The target is a flavin reductase from Micromonospora.

Target sequence: MTDIPTIHAPCRPDWSCAACKQEWPCVVRKQQLKYLYQGNPVELGNQLRALMEQAGADLPALTEEQLADRFIGWSERPIATPDHS

Starting nanobody, numbered sequentially along its chain: QVQLQESGGGLVQAGGSLRLSCAASGRTSGIILMGWYRQAPGKERELVATIFINGLKVYADSVRGRFTIARDNAKNTVYLQMNSLNPEDTAVYYCNALEPDYILRELYDYWGQGTQVTVSS

Co-folded model of the target and the binder:
Amino acid sequence: MTDIPTIHAPCRPDWSCAACKQEWPCVVRKQQLKYLYQGNPVELGNQLRALMEQAGADLPALTEEQLADRFIGWSERPIATPDHS
Amino acid sequence: QVQLQESGGGLVQAGGSLRLSCAASGRTSGIILMGWYRQAPGKERELVATIFINGLKVYADSVRGRFTIARDNAKNTVYLQMNSLNPEDTAVYYCNALEPDYILRELYDYWGQGTQVTVSS
């Protein structure tokens, strides 16, 4: 077994969660990231944008708006991210 | 640094119930969640349920409504109440705990040795 499912990492190229098989980021991973980046929402936003760019290459059927909603829209107070709160 | 000990597994008939326990010892103050994963022969280890220190609970779809996770903070122990068991729940159940490293932005995991749950038809 080459994957460690407890961190709920994304599986490429489909971007499913390795641990729970839901769409990544899953509920568990979102909460893990909130703990890891507590007090630094700008750094979290930068990391999520980097992941969104990778996912865009793997998931060409998603629009830029769909990618932003999926990868960024769930984070509280995203700078310049529309509508998710 | 953290040791996890599972108990409560065993053999039960379909429709029955079991309660698993996992006690954490050692340097437990940094743990942000504890939970249960399971692995059946020939299958990947999968999430069953997890509980965060803020009380948030997350369940796999396959167990929602049948299993309940709870935490006793005074004892650093989590419980998994498993009701309405069926043969597809047969697996080794592993306790898991996560501790963040806020400098490296990484999560460290701890695992128990596992407890066998067997559900006979």
């Amino acid at each position: 077994m080459t994957d460690i499912p407890t961190i709920h990492a994304p599986c490429r190229p489909d971007w499913s969660c390795a641990a729970c098989k839901q769409e990544w980021p899953c509920v568990v991973r979102k909460q893990q990231l909130k703990y890891l980046y507590q007090g630094n929402p700008v750094e979290l936003g930068n990391q999520l944008r980097a992941l969104m760019e990778q996912a865009g290459a793997d998931l060409p059927a998603l629009t830029e708006e769909q990618l932003a909603d999926r990868f960024i829209g769930w984070s509280e107070r995203p700078i310049a991210t529309p509508d998710h709160s | 640094q953290v040791q996890l000990q599972e108990s409560g597994g065993g053999l039960v008939q379909a429709g029955g119930s079991l309660r698993l326990s996992c006690a954490a010892s050692g340097r437990t103050s940094g743990i942000i969640l504890m939970g249960w994963y399971r692995q059946a022969p020939g299958k990947e280890r999968e999430l069953v349920a997890t509980i965060f220190i803020n009380g948030l609970k997350v369940y796999a779809d396959s167990v929602r409504g049948r299993f309940t996770i709870a935490r006793d903070n005074a004892k650093n122990t989590v419980y998994l109440q498993m009701n309405s068991l069926n043969p597809e729940d047969t697996a080794v159940y592993y306790c898991n705990a996560l501790e963040p490293d806020y400098i490296l932005r990484e999560l460290y995991d701890y695992w128990g040795q596992g407890t066998q749950v067997t559900v006979s038809s």

Every structure and binding outcome here is a prediction from modeled complexes, not a measurement.

Q: After Y102M and D109T, does the binder bind the target more or less avidly?

A: Less avidly, the model suggests. In the starting design's CDR3, Y102 rests against target L36 and D109 hydrogen-bonds to target T6. Methionine gives up the flat ring, and threonine the charge and some reach. The variant has no reliable pose, so either change could be responsible. The starting design remains the parent.

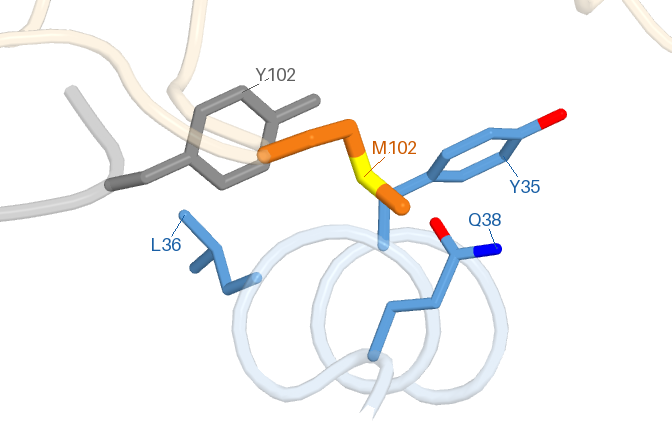
Y102M near target Y35, L36 and Q38, overlaid on the parent's pose, with the old side chain gray, the new one orange and target residues blue. Only one of the repeated predictions is pictured each time, with dashes for its possible hydrogen bonds; the description keeps to bonds found in a majority of the models.

Q: Does the R105Y, D109N variant bind the target more tightly than the parent does?

A: Yes, far more tightly, by prediction. In CDR3, R105 touches target Y37, hydrogen-bonds to the backbone of target L36 and forms a salt bridge with target E43. Tyrosine gives up the bridge but packs against target L36, Y37 and N40, with a hydrogen bond to N40. A ring with a polar tip plausibly suits this partly greasy patch.

Meanwhile, N109 loses aspartate's bond to target T6, and the binder's framework Y37 shifts from target T6 to I7. The credit can't be divided, and both mutations carry forward.

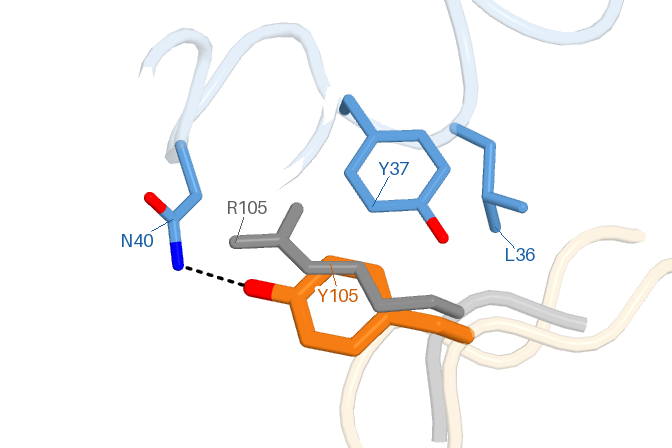
R105Y beside target L36, Y37 and N40, with the old binder overlaid on the new pose.

Q: Judge the F52L, Y102N variant: does binding to the target drop?

A: Yes, predicted binding drops sharply. The parent's F52, in CDR2, lies across target V28, Q31 and Y35 on a helix, while its Y102 covers target L36. Replacing both rings with smaller side chains probably leaves too little nonpolar contact, though no dependable pose emerges to confirm it.

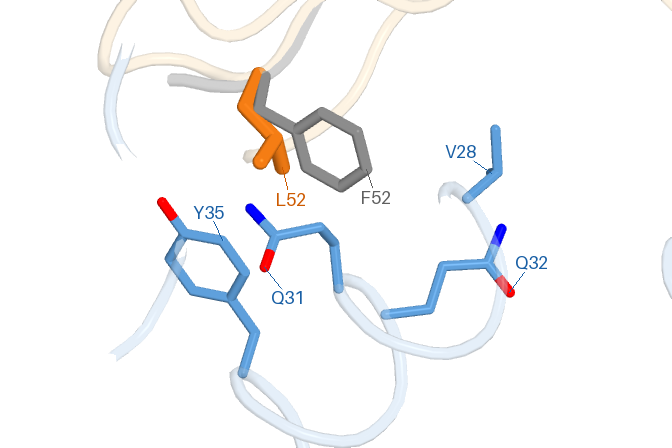
F52L overlaid on the parent's pose, with target V28, Q31, Q32 and Y35.

Q: Should I expect I53L and D101Q to boost binding?

A: No, expect a steep decline. The binder's I53, in CDR2, leans on target Y35, and its D101, in CDR3, only grazes target L36. Moving a branch point and removing a charge look like mild changes, yet the model can't settle on a complex. The contacts don't explain so large a loss.

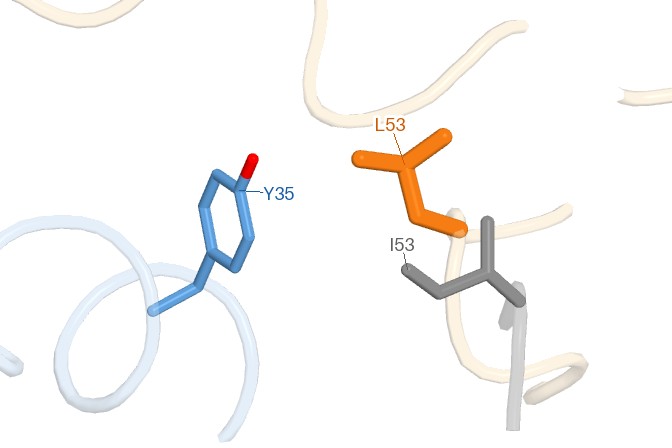
I53L next to target Y35.

Q: After F52L and N109R, does the binder hold the target more or less avidly?

A: Much less avidly in the prediction, with no trustworthy pose. The binder again loses the F52 ring from target V28, Q31 and Y35. Its N109, which just brushes target M1 and I7, becomes long and positively charged. F52L is a suspect in two losses now, but each time it has company.

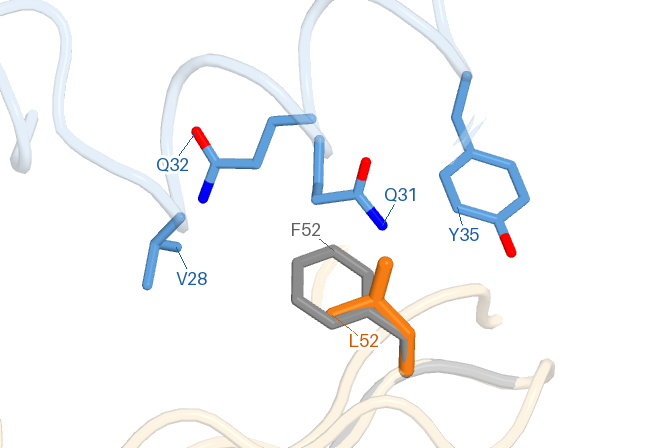
F52L among target V28, Q31, Q32 and Y35, overlaid on the parent's pose.

Q: Does the I32L, L33S variant bind more tightly than the parent?

A: Yes, it is predicted to bind much more tightly. In CDR1, leucine at 32 packs against target Y35 just as isoleucine does. Serine at 33 gives up leucine's faint touch on target Q32, and binder Y110 loses contact with target M1. These contacts don't account for the gain, although a smaller, polar residue at 33 might let the loop settle better. This variant becomes the parent.

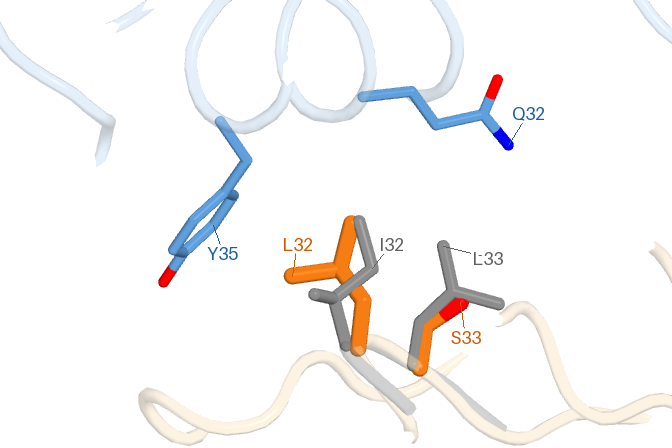
I32L and L33S with target Q32 and Y35.

Q: Judge the P100L, Y105M variant: does binding drop?

A: Yes, computed binding falls a long way, and the pose becomes uncertain. Methionine lacks the ring and hydroxyl that binder Y105 presents to target L36, Y37 and N40. Binder P100 hardly reaches target L36, but replacing a proline could also loosen CDR3.

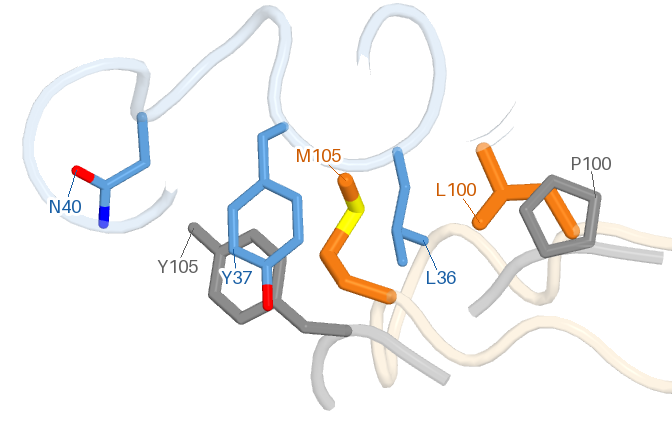
Y105M and P100L overlaid on the parent's pose, near target L36, Y37 and N40.

Q: Should I expect L32Y and T50R to boost binding?

A: No, expect a large decline. Binder L32 sits against target Y35, and T50, in CDR2, against target V28. Both replacements are bulkier, and arginine brings a charge to a nonpolar contact. Crowding is a reasonable guess, with no reliable pose to check it against.

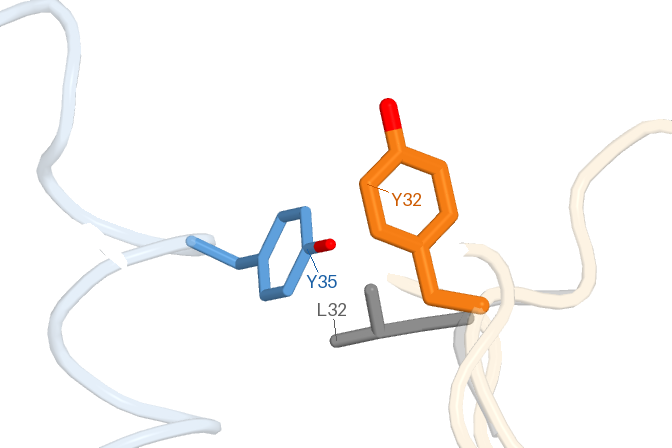
L32Y beside target Y35, overlaid on the parent's pose.

Q: After N54D and L107F, does the binder bind more or less avidly?

A: Less avidly, according to the model. In CDR2, N54 hydrogen-bonds to target Y35 and to the backbone of target A80. Aspartate keeps a bond to Y35 and adds one to target Q31, but loses A80, perhaps because it has no side-chain hydrogen to donate.

In CDR3, F107 keeps leucine's contacts with target Q32 and L36 and also reaches target L33. Elsewhere, binder F52 trades target Y35 for V28, and binder V58 and W111 lose target V27 and I4, respectively. The new contacts apparently don't repay those losses.

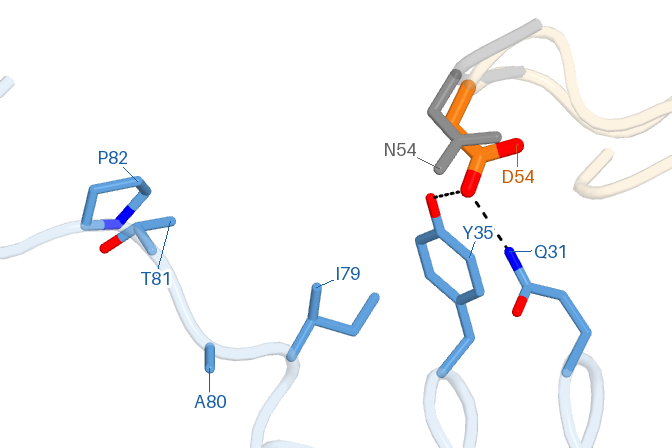
N54D with target Q31, Y35 and the I79 to P82 stretch.

Q: Does the F52G, N54I, E106M variant bind more tightly than the parent?

A: No, far less tightly in the model, which finds no convincing pose. Glycine removes the binder ring that now covers target Q31, Q32 and Y35, and isoleucine can't make N54's hydrogen bonds to target Y35 and A80. Those CDR2 losses seem likelier causes than replacing E106, which in this parent's CDR3 only skims target L36.

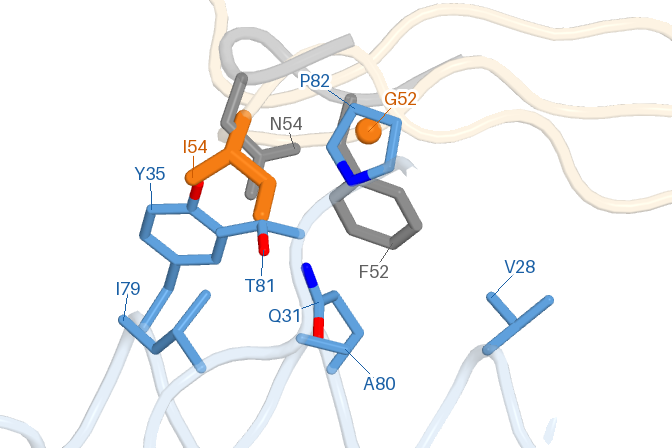
N54I and F52G overlaid on the parent's pose, near target V28, Q31, Y35 and A80.

Q: Judge the D101M, N109M variant: does binding drop?

A: Yes, a heavy drop is predicted. Binder D101 has only a glancing contact with target L36, and binder N109 now makes a backbone hydrogen bond with target D3. Methionine could in principle keep a backbone bond, so the contacts explain little. Two greasy replacements may reshape CDR3, but the pose is too uncertain to tell.

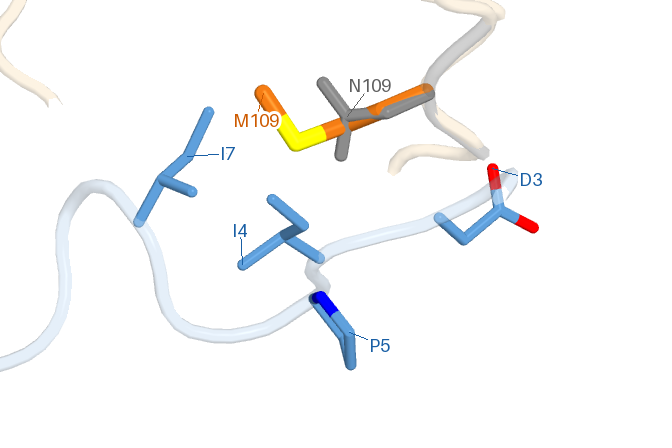
N109M overlaid on the parent's pose, with target D3, I4, P5 and I7.

Q: Should I expect Y102F, Y105S and Y110Q to boost binding?

A: No, expect a severe decline, with no credible pose. Phenylalanine keeps the binder's ring at 102 for target L36, and binder Y110 has no lasting target contact to lose. That points tentatively to 105, where serine is too short to span target L36, Y37 and N40 as tyrosine does.

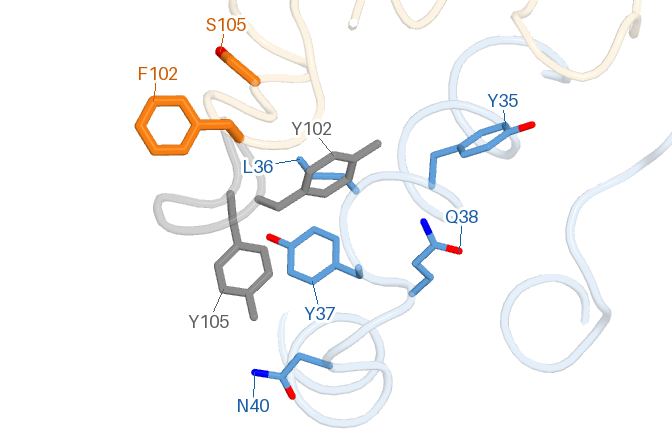
Y105S and Y102F overlaid on the parent's pose, near target Y35, L36, Y37 and N40.

Q: After Y105D and Y110I, does the binder bind more or less avidly?

A: Far less avidly, the prediction says, and the binder's placement is unresolved. Aspartate at 105 removes the ring from target L36 and Y37 and puts a negative charge near target E43, which may repel it. Binder Y110 makes no consistent target contact, though replacing it could still affect the loop.

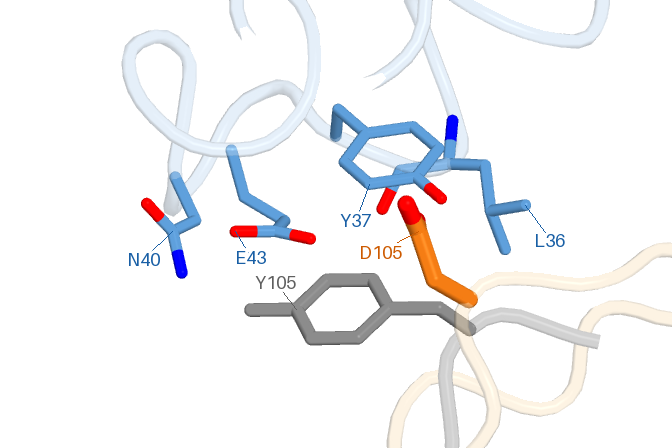
Y105D overlaid on the parent's pose, with target L36, Y37, N40 and E43.

Q: Does the I53L, D101Y, E106I variant bind more tightly than the parent?

A: No, predicted binding is far weaker, with no secure pose. I53L again alters a binder contact with target Y35. The other mutations remove two CDR3 acids that scarcely touch target L36. Every variant that replaces binder D101 has fared poorly, hinting at a role in loop shape, but none isolates it.

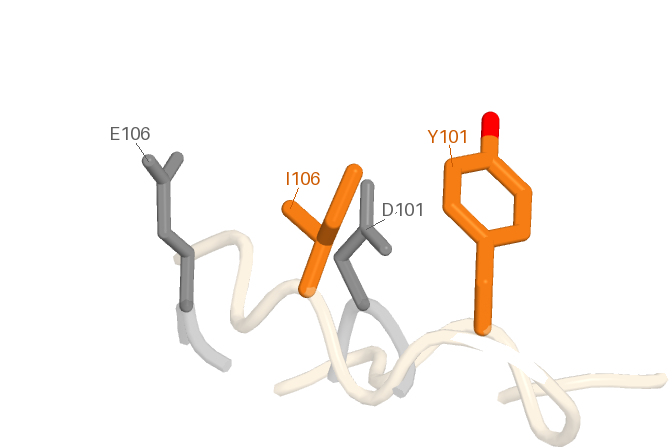
E106I and D101Y overlaid on the parent's pose, with no target residue close enough to draw.

Q: Judge the L56F, L98A, I103V variant: does binding drop?

A: No, modeled binding climbs. In CDR2, L56 touches target Q31 and P82. Phenylalanine keeps Q31 and trades P82 for target V27, A80 and T81, so its broader face seems to bridge the helix and a neighboring loop.

In CDR3, A98 gives up leucine's contact with target Q32, while 103 has no steady target contact either way. Binder D101 and L104 gain target I4, and framework E44 forms a salt bridge with target K21, while binder Y105 stops packing on target N40 and W111 leaves target I4. All three mutations enter the parent and share the credit.

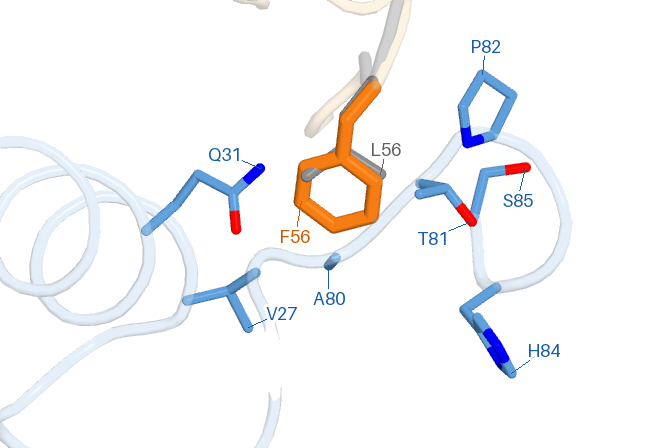
L56F with target V27, Q31, A80, T81 and P82.

Q: Should I expect L32F, F52Y and L107I to boost binding?

A: No, expect a big decline. Binder F32 adds target Q32 to its Y35 contact, but Y52 loses both of those and keeps only target Q31. The larger ring at 32 may be displacing it, or its own hydroxyl may fit poorly. Binder I107 retains target Q32 and L36, yet T50 comes off target V28, and D101 and L104 come off target I4.

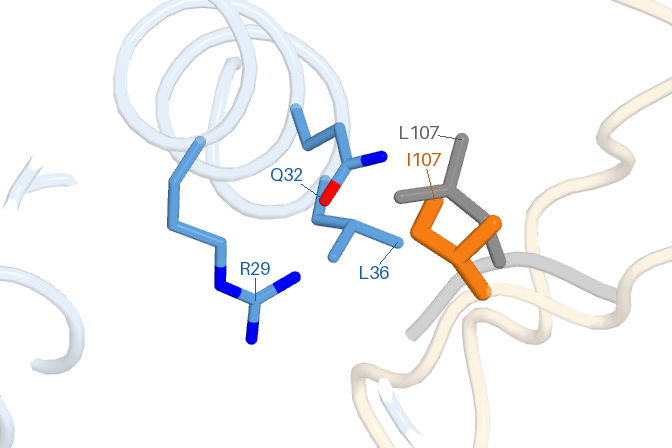
L107I beside target R29, Q32 and L36.

Q: After L32N, G55H and E106V, does the binder bind more or less avidly?

A: Much less avidly, by prediction, with no well-defined pose. In this parent, binder E106 packs against target I4 and T6, hydrogen-bonds to T6 and forms a salt bridge with target R29. Valine can make neither polar interaction. Asparagine at 32 also offers target Y35 less nonpolar surface, and histidine adds bulk to CDR2 where G55 grazes target P82.

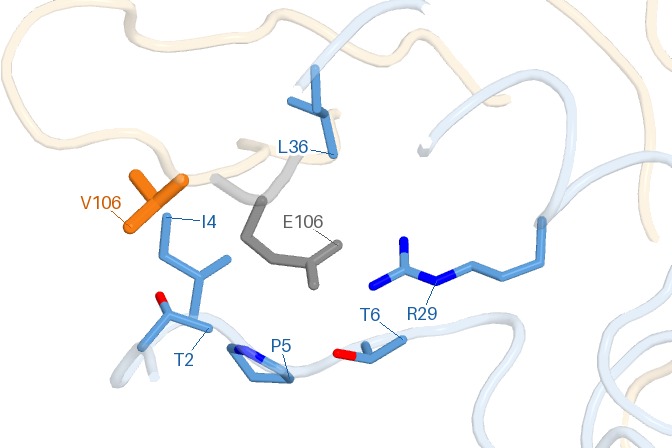
E106V overlaid on the parent's pose, near target I4, T6, R29 and L36.

Q: Does the G55R, F56W, Y108F variant bind more tightly than the parent?

A: No, about as tightly in the model. Binder W56 keeps phenylalanine's contacts and adds target P82, which R55, like glycine, only brushes. In CDR3, F108 sits more firmly against target I4, while D101 loses that contact. The changes may cancel out, and the parent stays.

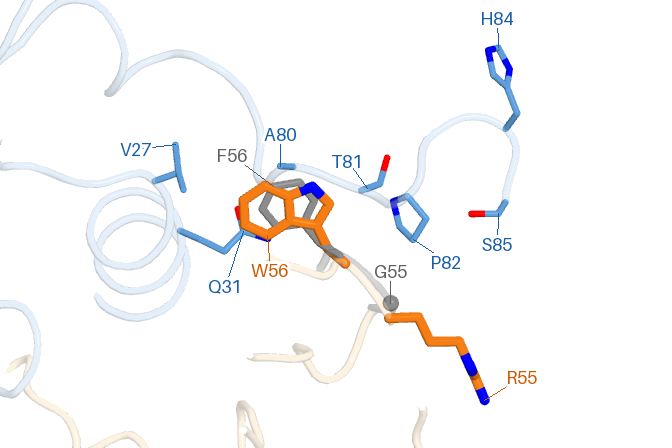
F56W and G55R with target V27, Q31, A80, T81 and P82.

The best design overall carries I32L, L33S, L56F, L98A, I103V, R105Y and D109N. It has a confidently modeled interface and is predicted to bind far better than the starting nanobody.

Final sequence: QVQLQESGGGLVQAGGSLRLSCAASGRTSGILSMGWYRQAPGKERELVATIFINGFKVYADSVRGRFTIARDNAKNTVYLQMNSLNPEDTAVYYCNAAEPDYVLYELYNYWGQGTQVTVSS

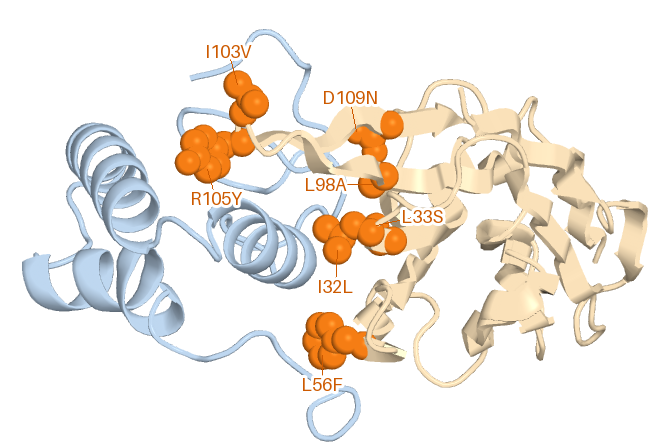
The final complex, with the target pale blue, the binder pale orange and side chains that differ from the start as orange spheres.

So what does this target want? The predictions favor nonpolar and aromatic cover along its helical face from V27 to Y37. On the binder, that means leucine at 32 and phenylalanine at 52 against target Y35, compact T50 and V58 against target V28, and an aromatic at 56 reaching toward target A80 and T81. Binder Y102, Y105 and L107 surround target L36.

They also favor well-placed polar partners: binder N54 for target Y35 and the A80 backbone, Y105 for target N40, and E106 for target T6 and R29. The framework contributes too, with binder Y37 and W111 on target I7, L47 on target H8, A19 and C20, E44 paired with target K21, and D61 with target Q22.

The modeled results argue against losing the rings at binder positions 52, 102 and 105, enlarging 32 or 50, and making the polar residues at 101, 106 and 109 greasy. Because every variant combines mutations, these preferences remain inferences about the individual positions.